Sequence edits in a minibinder designed against a lactose-specific IIa component

The target was the lactose-specific IIa component of the PTS system from Bacillota.

Target sequence: MEELMLEAFKIISEAGNASASFLKAVAAAENECFEEAEVQLHTGNESLVAAHQLQTRLLQKEASGCVSEYSLIMVHAQDHLMDAILLKDMANSIIKLNRKVAALTEAVQLQN

Starting binder sequence: ESSITRRIRRIIRIRLRADGGLPILLEVAKNAKSPELLEAAEQAFEGYKNVLKEAIADEDDEEDEEFLEIFKKILEEFQEEIKKYQ

Modelled complex:
């Protein structure tokens, strides 16, 4: 019960840290700071892996036949994890677009 | 480009404002009367605050600033409750 709530809050915390890092990566890429964008992607992914590991441990306990208390808090924690995963994919796409725009801008400037 | 990023940040702000689970998480943590749960909940709310701060970067919106202030007040409540166990 309390252990389940602790795990849910930890998942929410790690998912939030991941999402914040992914948004920082996007902001860095918009400023053409692509090295910083990659650092923030890496930092965010470390938090995301931590959240996935917590989720995996809970799934393994349930699969071992232990009756676990169902909790809306845990469902909510998984929602935050899914949001962070989606934001990672969106951040990667946005960074790729910003890299292409930066390269095109440089190419146009070289022609003039 | 920045238009796409601005739209994503707006969607995130809307999702955070519409998240009805945040007040419930606070009440659950307070009722548990556990310093470990309070600290974990505080870190979860800190994560929410950090996402919101990044989502509103460089945009001054009174509604978003009020929402951010609510998170700051909730975090202060957690810190005060945690002190009772120290």
């Amino acid at each position: 019960m309390e252990e389940l709530m602790l795990e849910a809050f930890k998942i929410i915390s790690e998912a939030g840290n991941a999402s914040a890092s992914f948004l920082k990566a996007v902001a860095a890429a918009e400023n053409e700071c692509f090295e910083e964008a990659e650092v923030q992607l890496h930092t965010g992914n470390e938090s995301l892996v931590a959240a996935h590991q917590l989720q995996t441990r809970l799934l393994q306990k349930e699969a071992s036949g232990c009756v676990s208390e169902y909790s809306l808090i845990m469902v909510h924690a998984q929602d935050h994890l899914m949001d962070a995963i989606l934001l990672k994919d969106m951040a990667n796409s946005i960074i790729k677009l910003n890299r292409k725009v930066a390269a095109l801008t440089e190419a146009v400037q070289l022609q003039n | 480009e920045s238009s796409i990023t601005r739209r994503i940040r707006r969607i995130i702000r809307i999702r955070l404002r519409a998240d009805g689970g945040l007040p419930i998480l606070l009440e659950v943590a307070k009722n548990a009367k556990s310093p470990e749960l309070l600290e974990a909940a505080e870190q979860a709310f800190e994560g929410y605050k950090n996402v919101l701060k990044e989502a509103i970067a460089d945009e001054d919106d009174e509604e978003d600033e009020e929402f951010l202030e609510i998170f700051k007040k909730i975090l202060e409540e957690f810190q005060e409750e945690i002190k009772k166990y120290q």

All structures and outcomes described here were predicted by computation, and none was measured in an experiment.

The first variant combined Ser34→His and Ala44→Ile. In the starting design, the initial incumbent, loop residue Ser34 hydrogen-bonded to target Glu2, and Ala44 in helix 3 lay against target Ile12. The variant scored far below the incumbent. It could not be placed reliably on the target. A branched isoleucine may have crowded a close helix contact, although the loop edit could also have been responsible.

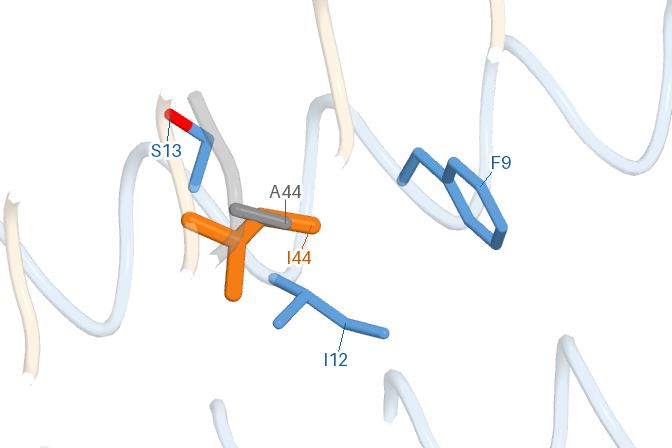
Ala44→Ile near target Phe9, Ile12 and Ser13, with the old side chain in gray, the new one in orange and target residues in blue. Dashes in these pictures mark polar contacts in a single prediction; only those that persist from model to model count as bonds in the text.

Leu25→Met altered a helix 2 residue resting on target Phe9, while Lys33→Glu altered a loop residue with no stable target contact. Predicted affinity was higher, and both edits entered the incumbent. Met25 kept the Phe9 contact and Glu33 stayed free. Binder Ser2 gained a backbone hydrogen bond with target Glu30 and binder Leu22 reached target His80, although binder Tyr48 lost its bond to target His76. Flexible methionine may have fitted better beside the aromatic ring, but its contribution was not isolated.

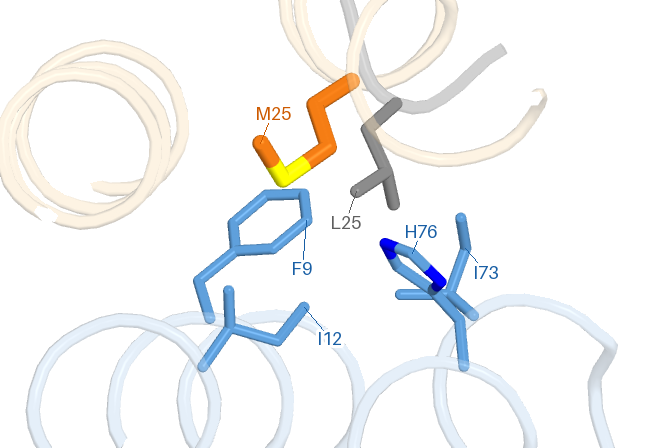
Leu25→Met with target Phe9, Ile12, Ile73 and His76.

Ala32→Asp was paired with Glu54→Arg. Ala32, in a loop, had no persistent target partner, and Glu54 in helix 3 lay along target Leu23 and Lys24. The pair ranked far worse and was discarded. With no dependable model of the complex, any explanation was tentative, but arginine would have brought a positive charge close to target Lys24.

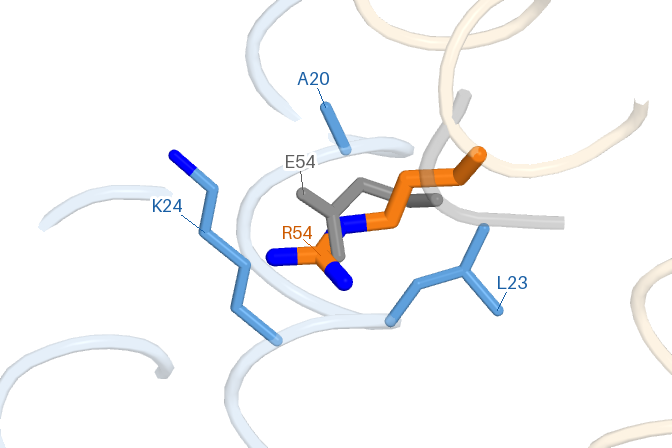
Glu54→Arg with target Ala20, Leu23 and Lys24.

Ile8→Leu was made alone, at a helix 1 position touching target Met90 and Ile94. This variant was superior by the score and became the incumbent. Leu8 contacted target Leu87 and Met90. Leucine branches farther from the backbone than isoleucine and favors helices more, and either property may have helped it settle into this nonpolar patch.

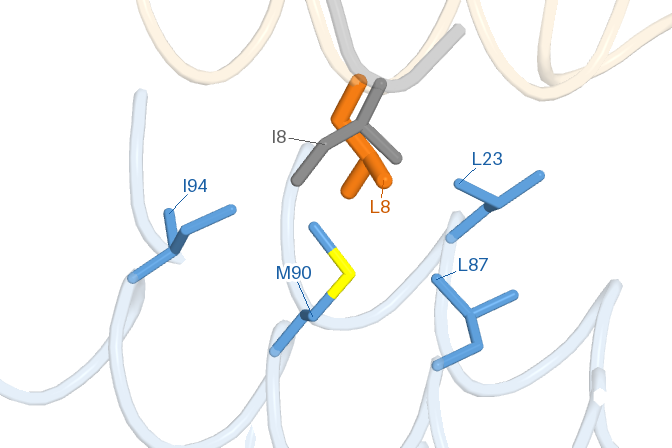
Ile8→Leu with target Leu23, Leu87, Met90 and Ile94.

Ser2→Gly and Leu37→Ser came next. Ser2, near the N terminus, hydrogen-bonded to target Glu30, and Leu37 in helix 3 covered target Glu2, Met5, Leu6 and Phe9. The ranking was essentially unchanged, and the incumbent was retained. Gly2 made no lasting contact, while Ser37 hydrogen-bonded to target Glu2. Binder Ile4 and Thr5 gained backbone hydrogen bonds with target Glu30. These polar contacts may have offset the lost packing.

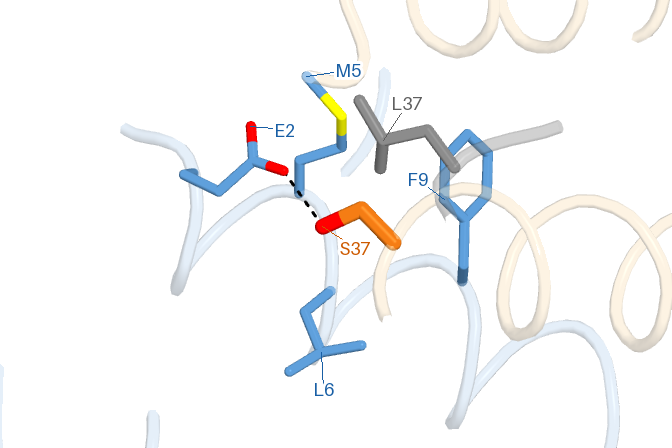
Leu37→Ser with target Glu2, Met5, Leu6 and Phe9.

Arg9→Asn replaced a helix 1 residue that formed a salt bridge with target Glu30. Predicted affinity was lower, so arginine stayed. Asn9 only grazed target Leu23, which binder Leu8 now also touched. The decline probably reflected the missing salt bridge, which a short, neutral amide could not supply.

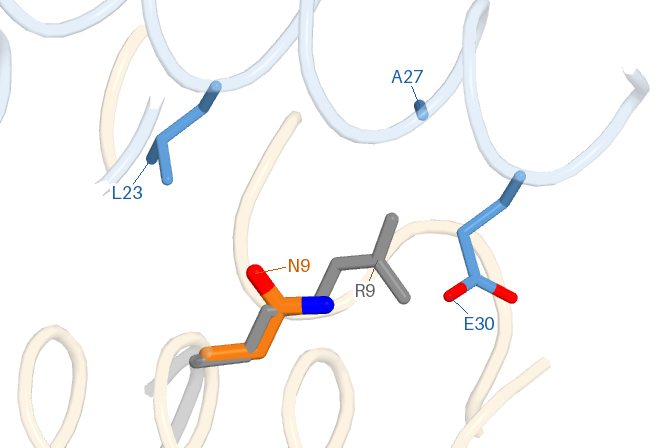
Arg9→Asn with target Leu23, Ala27 and Glu30.

Glu1→Asp and Ala32→Ser changed two loop residues that had only marginal contact with target Glu30 and Met5, respectively. The variant scored below the incumbent and was dropped. Neither new residue held a target contact, binder Leu22 left target His80, and binder Leu37 left target Glu2. These peripheral changes did not clearly explain the result.

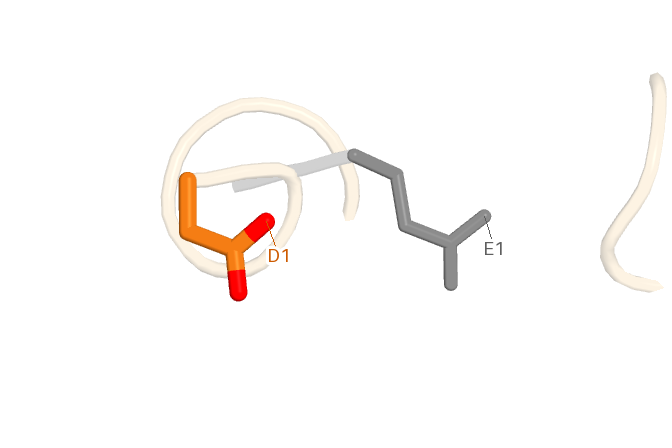
Glu1→Asp, with the old binder laid onto the new pose and no target residue close enough to be drawn.

Ile12→Val, Asn31→Lys, Tyr48→Leu and Val51→Leu were introduced together. Binder Ile12 in helix 1 touched target Leu23 and Leu87, and Asn31 in helix 2 had no regular partner. In helix 3, Tyr48 lay against target Ile12, Ala15, Gly16 and His80, hydrogen-bonding to the histidine, while Val51 met target Gly16, Ser19 and Ala20. The combination ranked better, and all four edits were carried forward. Val12 retained target Leu23, Leu48 retained target Ile12 and His80, Leu51 touched target Ser19 and Ala20, and Lys31 remained free. Binder Leu8 gained target Leu23, binder Ala44 traded target Ser13 for Phe9, and a backbone hydrogen bond joined binder Gln43 to target Ser13. Removing bulk may have let the helices seat better, but no single edit could be credited.

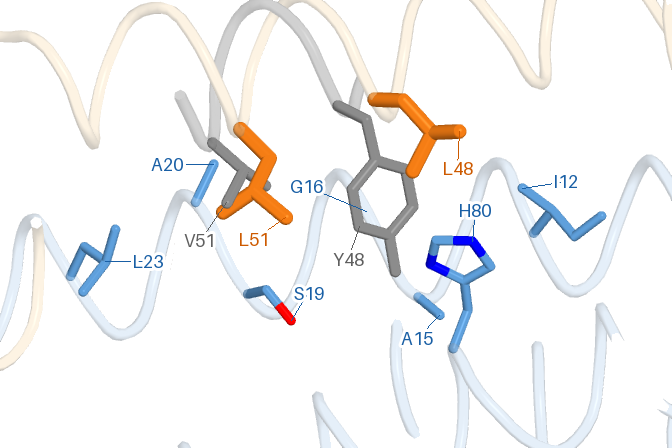
Tyr48→Leu and Val51→Leu with target Ile12, Ala15, Gly16, Ser19, Ala20, Leu23 and His80.

Ala41→Leu enlarged a helix 3 residue in contact with target Phe9. By the score it was inferior, and alanine was kept. Leu41 still touched Phe9, and binder Val28 joined it, but binder Met25 lost the ring and binder Leu51 lost target Ala20. The larger side chain appeared to disturb the existing fit around the phenylalanine.

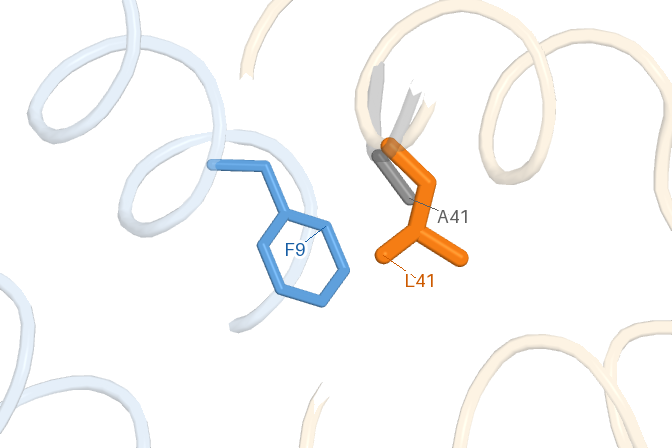
Ala41→Leu with target Phe9.

Another variant carried Arg15→Glu, Val28→Met, Ser34→Asp and Asn50→Ser. Arg15 in helix 1 formed a salt bridge with target Asp83, and Val28 in helix 2 touched target Met5 and Ile73. Ser34 and the helix 3 residue Asn50 hydrogen-bonded to target Glu2 and Asn17, respectively. Predicted affinity was much lower, and none of the edits was adopted. Glu15 now faced target Asp83 and Asp34 faced target Glu2, replacing favorable polar contacts with like charges. Met28 additionally reached target Tyr70, while Ser50 merely brushed target Ala20. Charge repulsion was a plausible cause, though it was not tested separately.

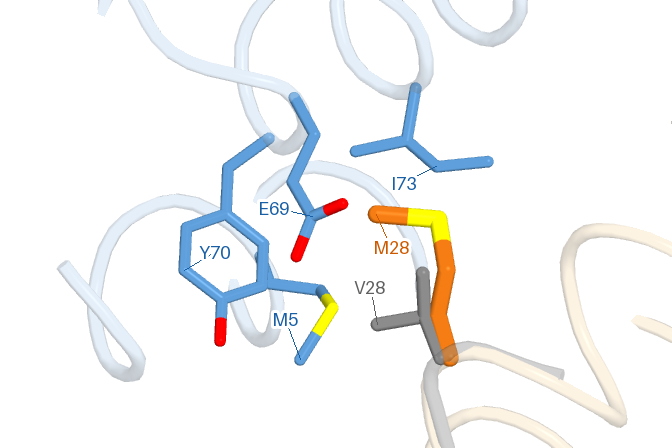
Val28→Met with target Met5, Glu69, Tyr70 and Ile73.

Leu8→Asn accompanied Glu54→Lys. Leu8 sat among target Leu23, Leu87 and Met90, and Glu54 lay against target Ala20, Leu23 and Lys24. The incumbent scored far above this variant and remained in place. No trustworthy binding arrangement emerged. A polar amide in the hydrophobic patch and a positive charge beside target Lys24 could each have been costly.

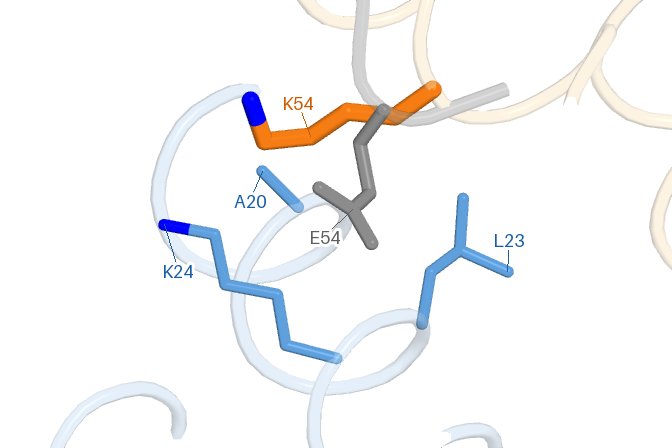
Glu54→Lys with target Ala20, Leu23 and Lys24.

Leu48→Ala shortened the side chain touching target Ile12 and His80. It ranked worse and was not retained. Ala48 had no sustained target contact, although binder Ala44 regained target Ser13. Position 48 seemed to need enough nonpolar bulk to reach across the interface.

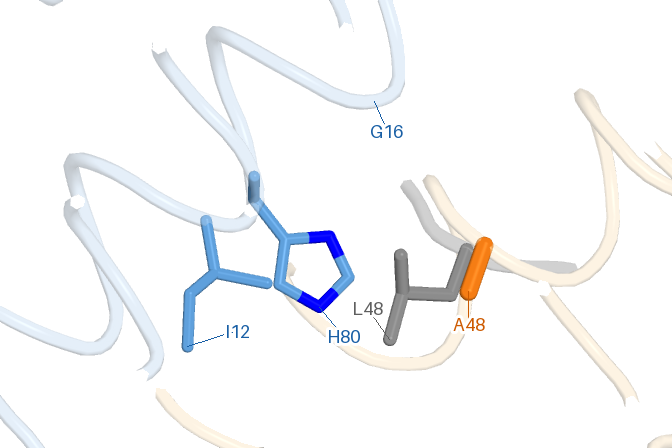
Leu48→Ala with target Ile12, Gly16 and His80.

Ala41→Thr and Ala55→Gly both fell in helix 3, where Ala41 met target Phe9 and Ala55 lightly touched target Leu23. The pair was inferior by the score, leaving the incumbent unchanged. Both contacts persisted and binder Leu37 regained target Glu2, but binder Ala40 lost target Phe9. Threonine may have crowded the ring, and both replacements favor helices less than alanine does.

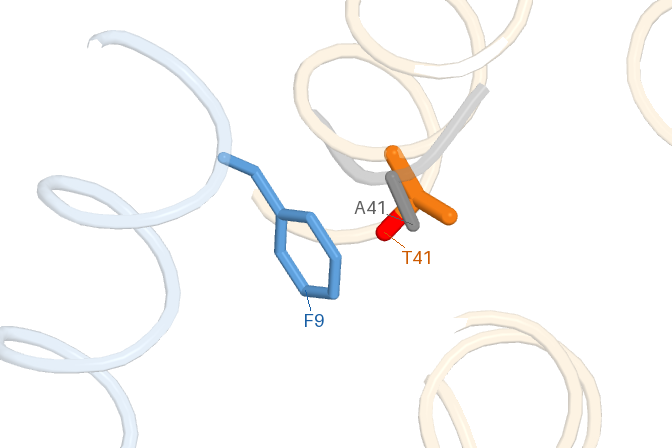
Ala41→Thr with target Phe9.

Asp19→Leu was combined with Ala41→Tyr. Asp19 in helix 1 hydrogen-bonded to target His76 and His80, and Ala41 faced target Phe9. This variant scored far below the incumbent and was set aside. Leu19 lay against target His76, Asp79 and His80 without those hydrogen bonds, and Tyr41 remained on Phe9. Excess bulk at position 41 would agree with the leucine and threonine results, but a hydrophobic side chain among polar target residues may also have contributed.

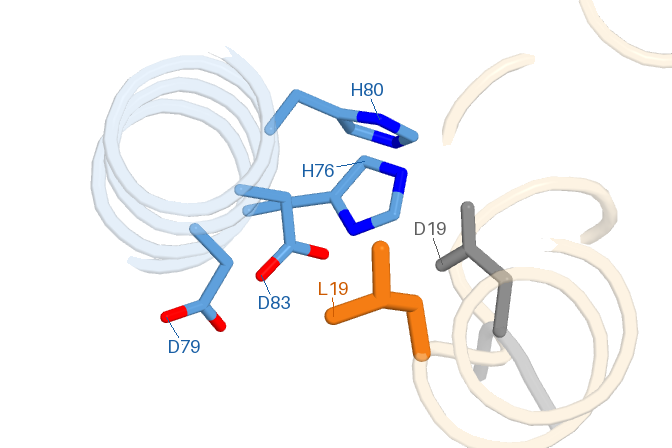
Asp19→Leu with target His76, Asp79, His80 and Asp83.

Asp19→Thr was made with Leu51→Val, a return to the starting residue. Asp19 had been bonded to target His76 and His80, and Leu51 had touched target Ser19 and Ala20. Predicted affinity was higher, and this variant became the incumbent. Thr19 only skimmed target His76, Asp79, His80 and Asp83, while Val51 contacted target Gly16 and Ser19. Binder Val12, Ile24 and Met25 gained target Leu87, Leu72 and Ile73, respectively. The histidine hydrogen bonds were therefore dispensable in this setting. A small, neutral residue may have suited the nearby target aspartates, or valine may have allowed a closer approach.

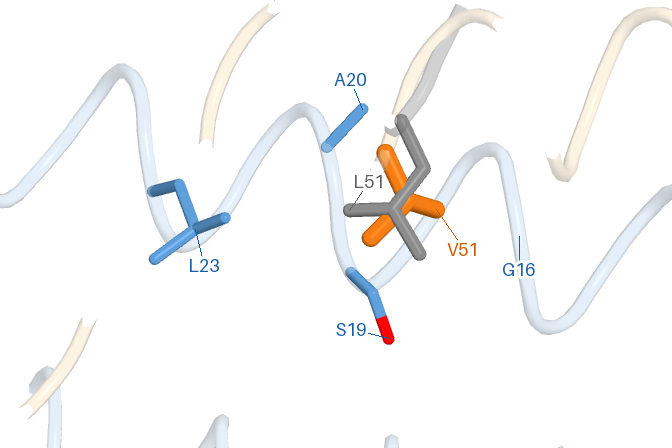
Leu51→Val with target Gly16, Ser19, Ala20 and Leu23.

Ala44→Arg and Gly47→Phe enlarged two helix 3 residues. Ala44 rested on target Phe9 and Ile12, and Gly47 made glancing contact with target Ser13, Gly16 and Asn17. The variant ranked far worse and was rejected. Its position on the target was unresolved. As with isoleucine at position 44, the likely difficulty was too little room between closely apposed helices.

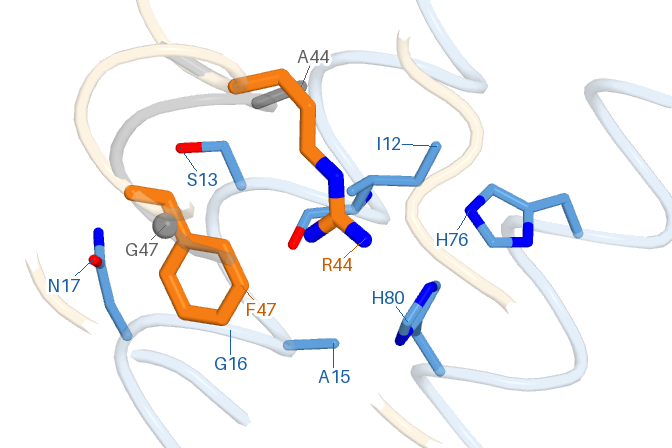
Ala44→Arg and Gly47→Phe, with the variant laid onto the earlier design's pose, near target Ile12, Ser13, Gly16, Asn17, His76 and His80.

Leu48→Gln was paired with Glu54→Ser. Leu48 touched target Ile12 and His80, and Glu54 spanned target Ala20, Leu23 and Lys24. Predicted affinity was far lower, and the incumbent stood. Gln48 kept both partners, but Ser54 retained only Leu23. Binder Leu8 lost target Leu23, binder Ile24 lost target Leu72, and binder Glu36 approached the like-charged target Glu2. Greater polarity at position 48 and the loss of length and negative charge at position 54 could both have mattered.

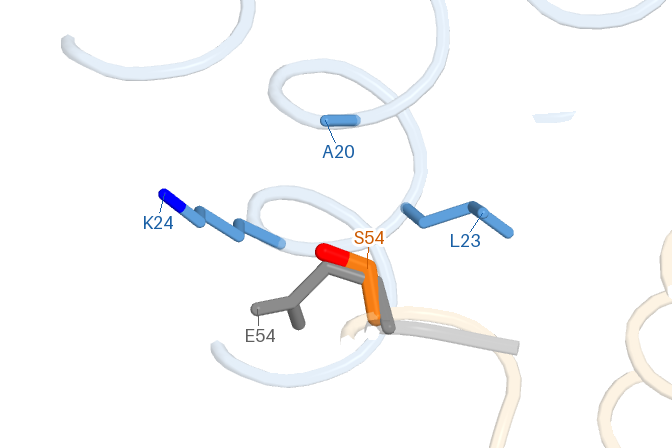
Glu54→Ser with target Ala20, Leu23 and Lys24.

The best design overall carried Ile8→Leu, Ile12→Val, Asp19→Thr, Leu25→Met, Asn31→Lys, Lys33→Glu and Tyr48→Leu. It ranked far better than the starting design, and its interface was predicted with confidence.

Final binder sequence: ESSITRRLRRIVRIRLRATGGLPIMLEVAKKAESPELLEAAEQAFEGLKNVLKEAIADEDDEEDEEFLEIFKKILEEFQEEIKKYQ

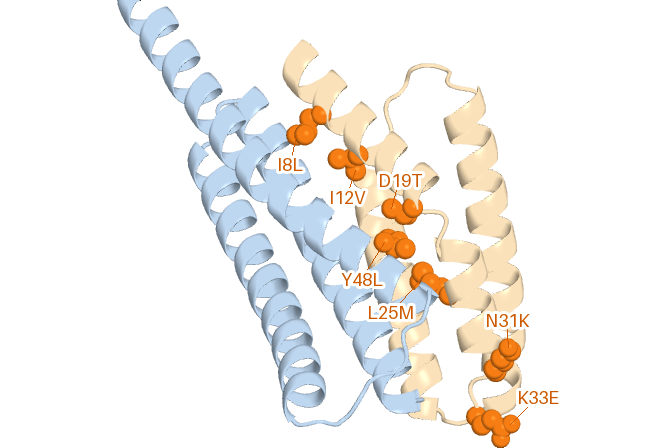
The whole final complex, with the target in pale blue, the binder in pale orange and side chains that differ from the start as orange spheres.

Against this target, the predictions favored medium-sized nonpolar side chains across all three binder helices. Leu8 and Val12 covered the target patch around Leu23 and Leu87. Ile24, Met25 and Val28 gathered at target Ile73, with the latter two also reaching Phe9. Leu48 spanned target Ile12 and His80, where alanine was inferior. Binder Leu37 also made extensive contact, but serine was tolerated there alongside Ser2→Gly.

Where helix 3 ran close to target Phe9, Ile12 and Gly16, the predictions favored small residues: Ala41, Ala44 and Gly47. Every variant that enlarged one of these ranked worse, although only Ala41→Leu was tested alone. Position 51 appeared in improved designs as either valine or leucine.

Around these contacts, the predictions favored Arg9 toward target Glu30, Arg15 against target Asp83, Ser34 beside target Glu2, Glu54 beside target Lys24 and a small, neutral Thr19 near the target histidines. Only Arg9 was tested in isolation, and its salt bridge was not among the final design's main contacts. The changes to avoid, as predicted, were added bulk at the tight helix contact, polar residues at binder positions 8 and 48, and like charges facing target Glu2, Lys24 or Asp83.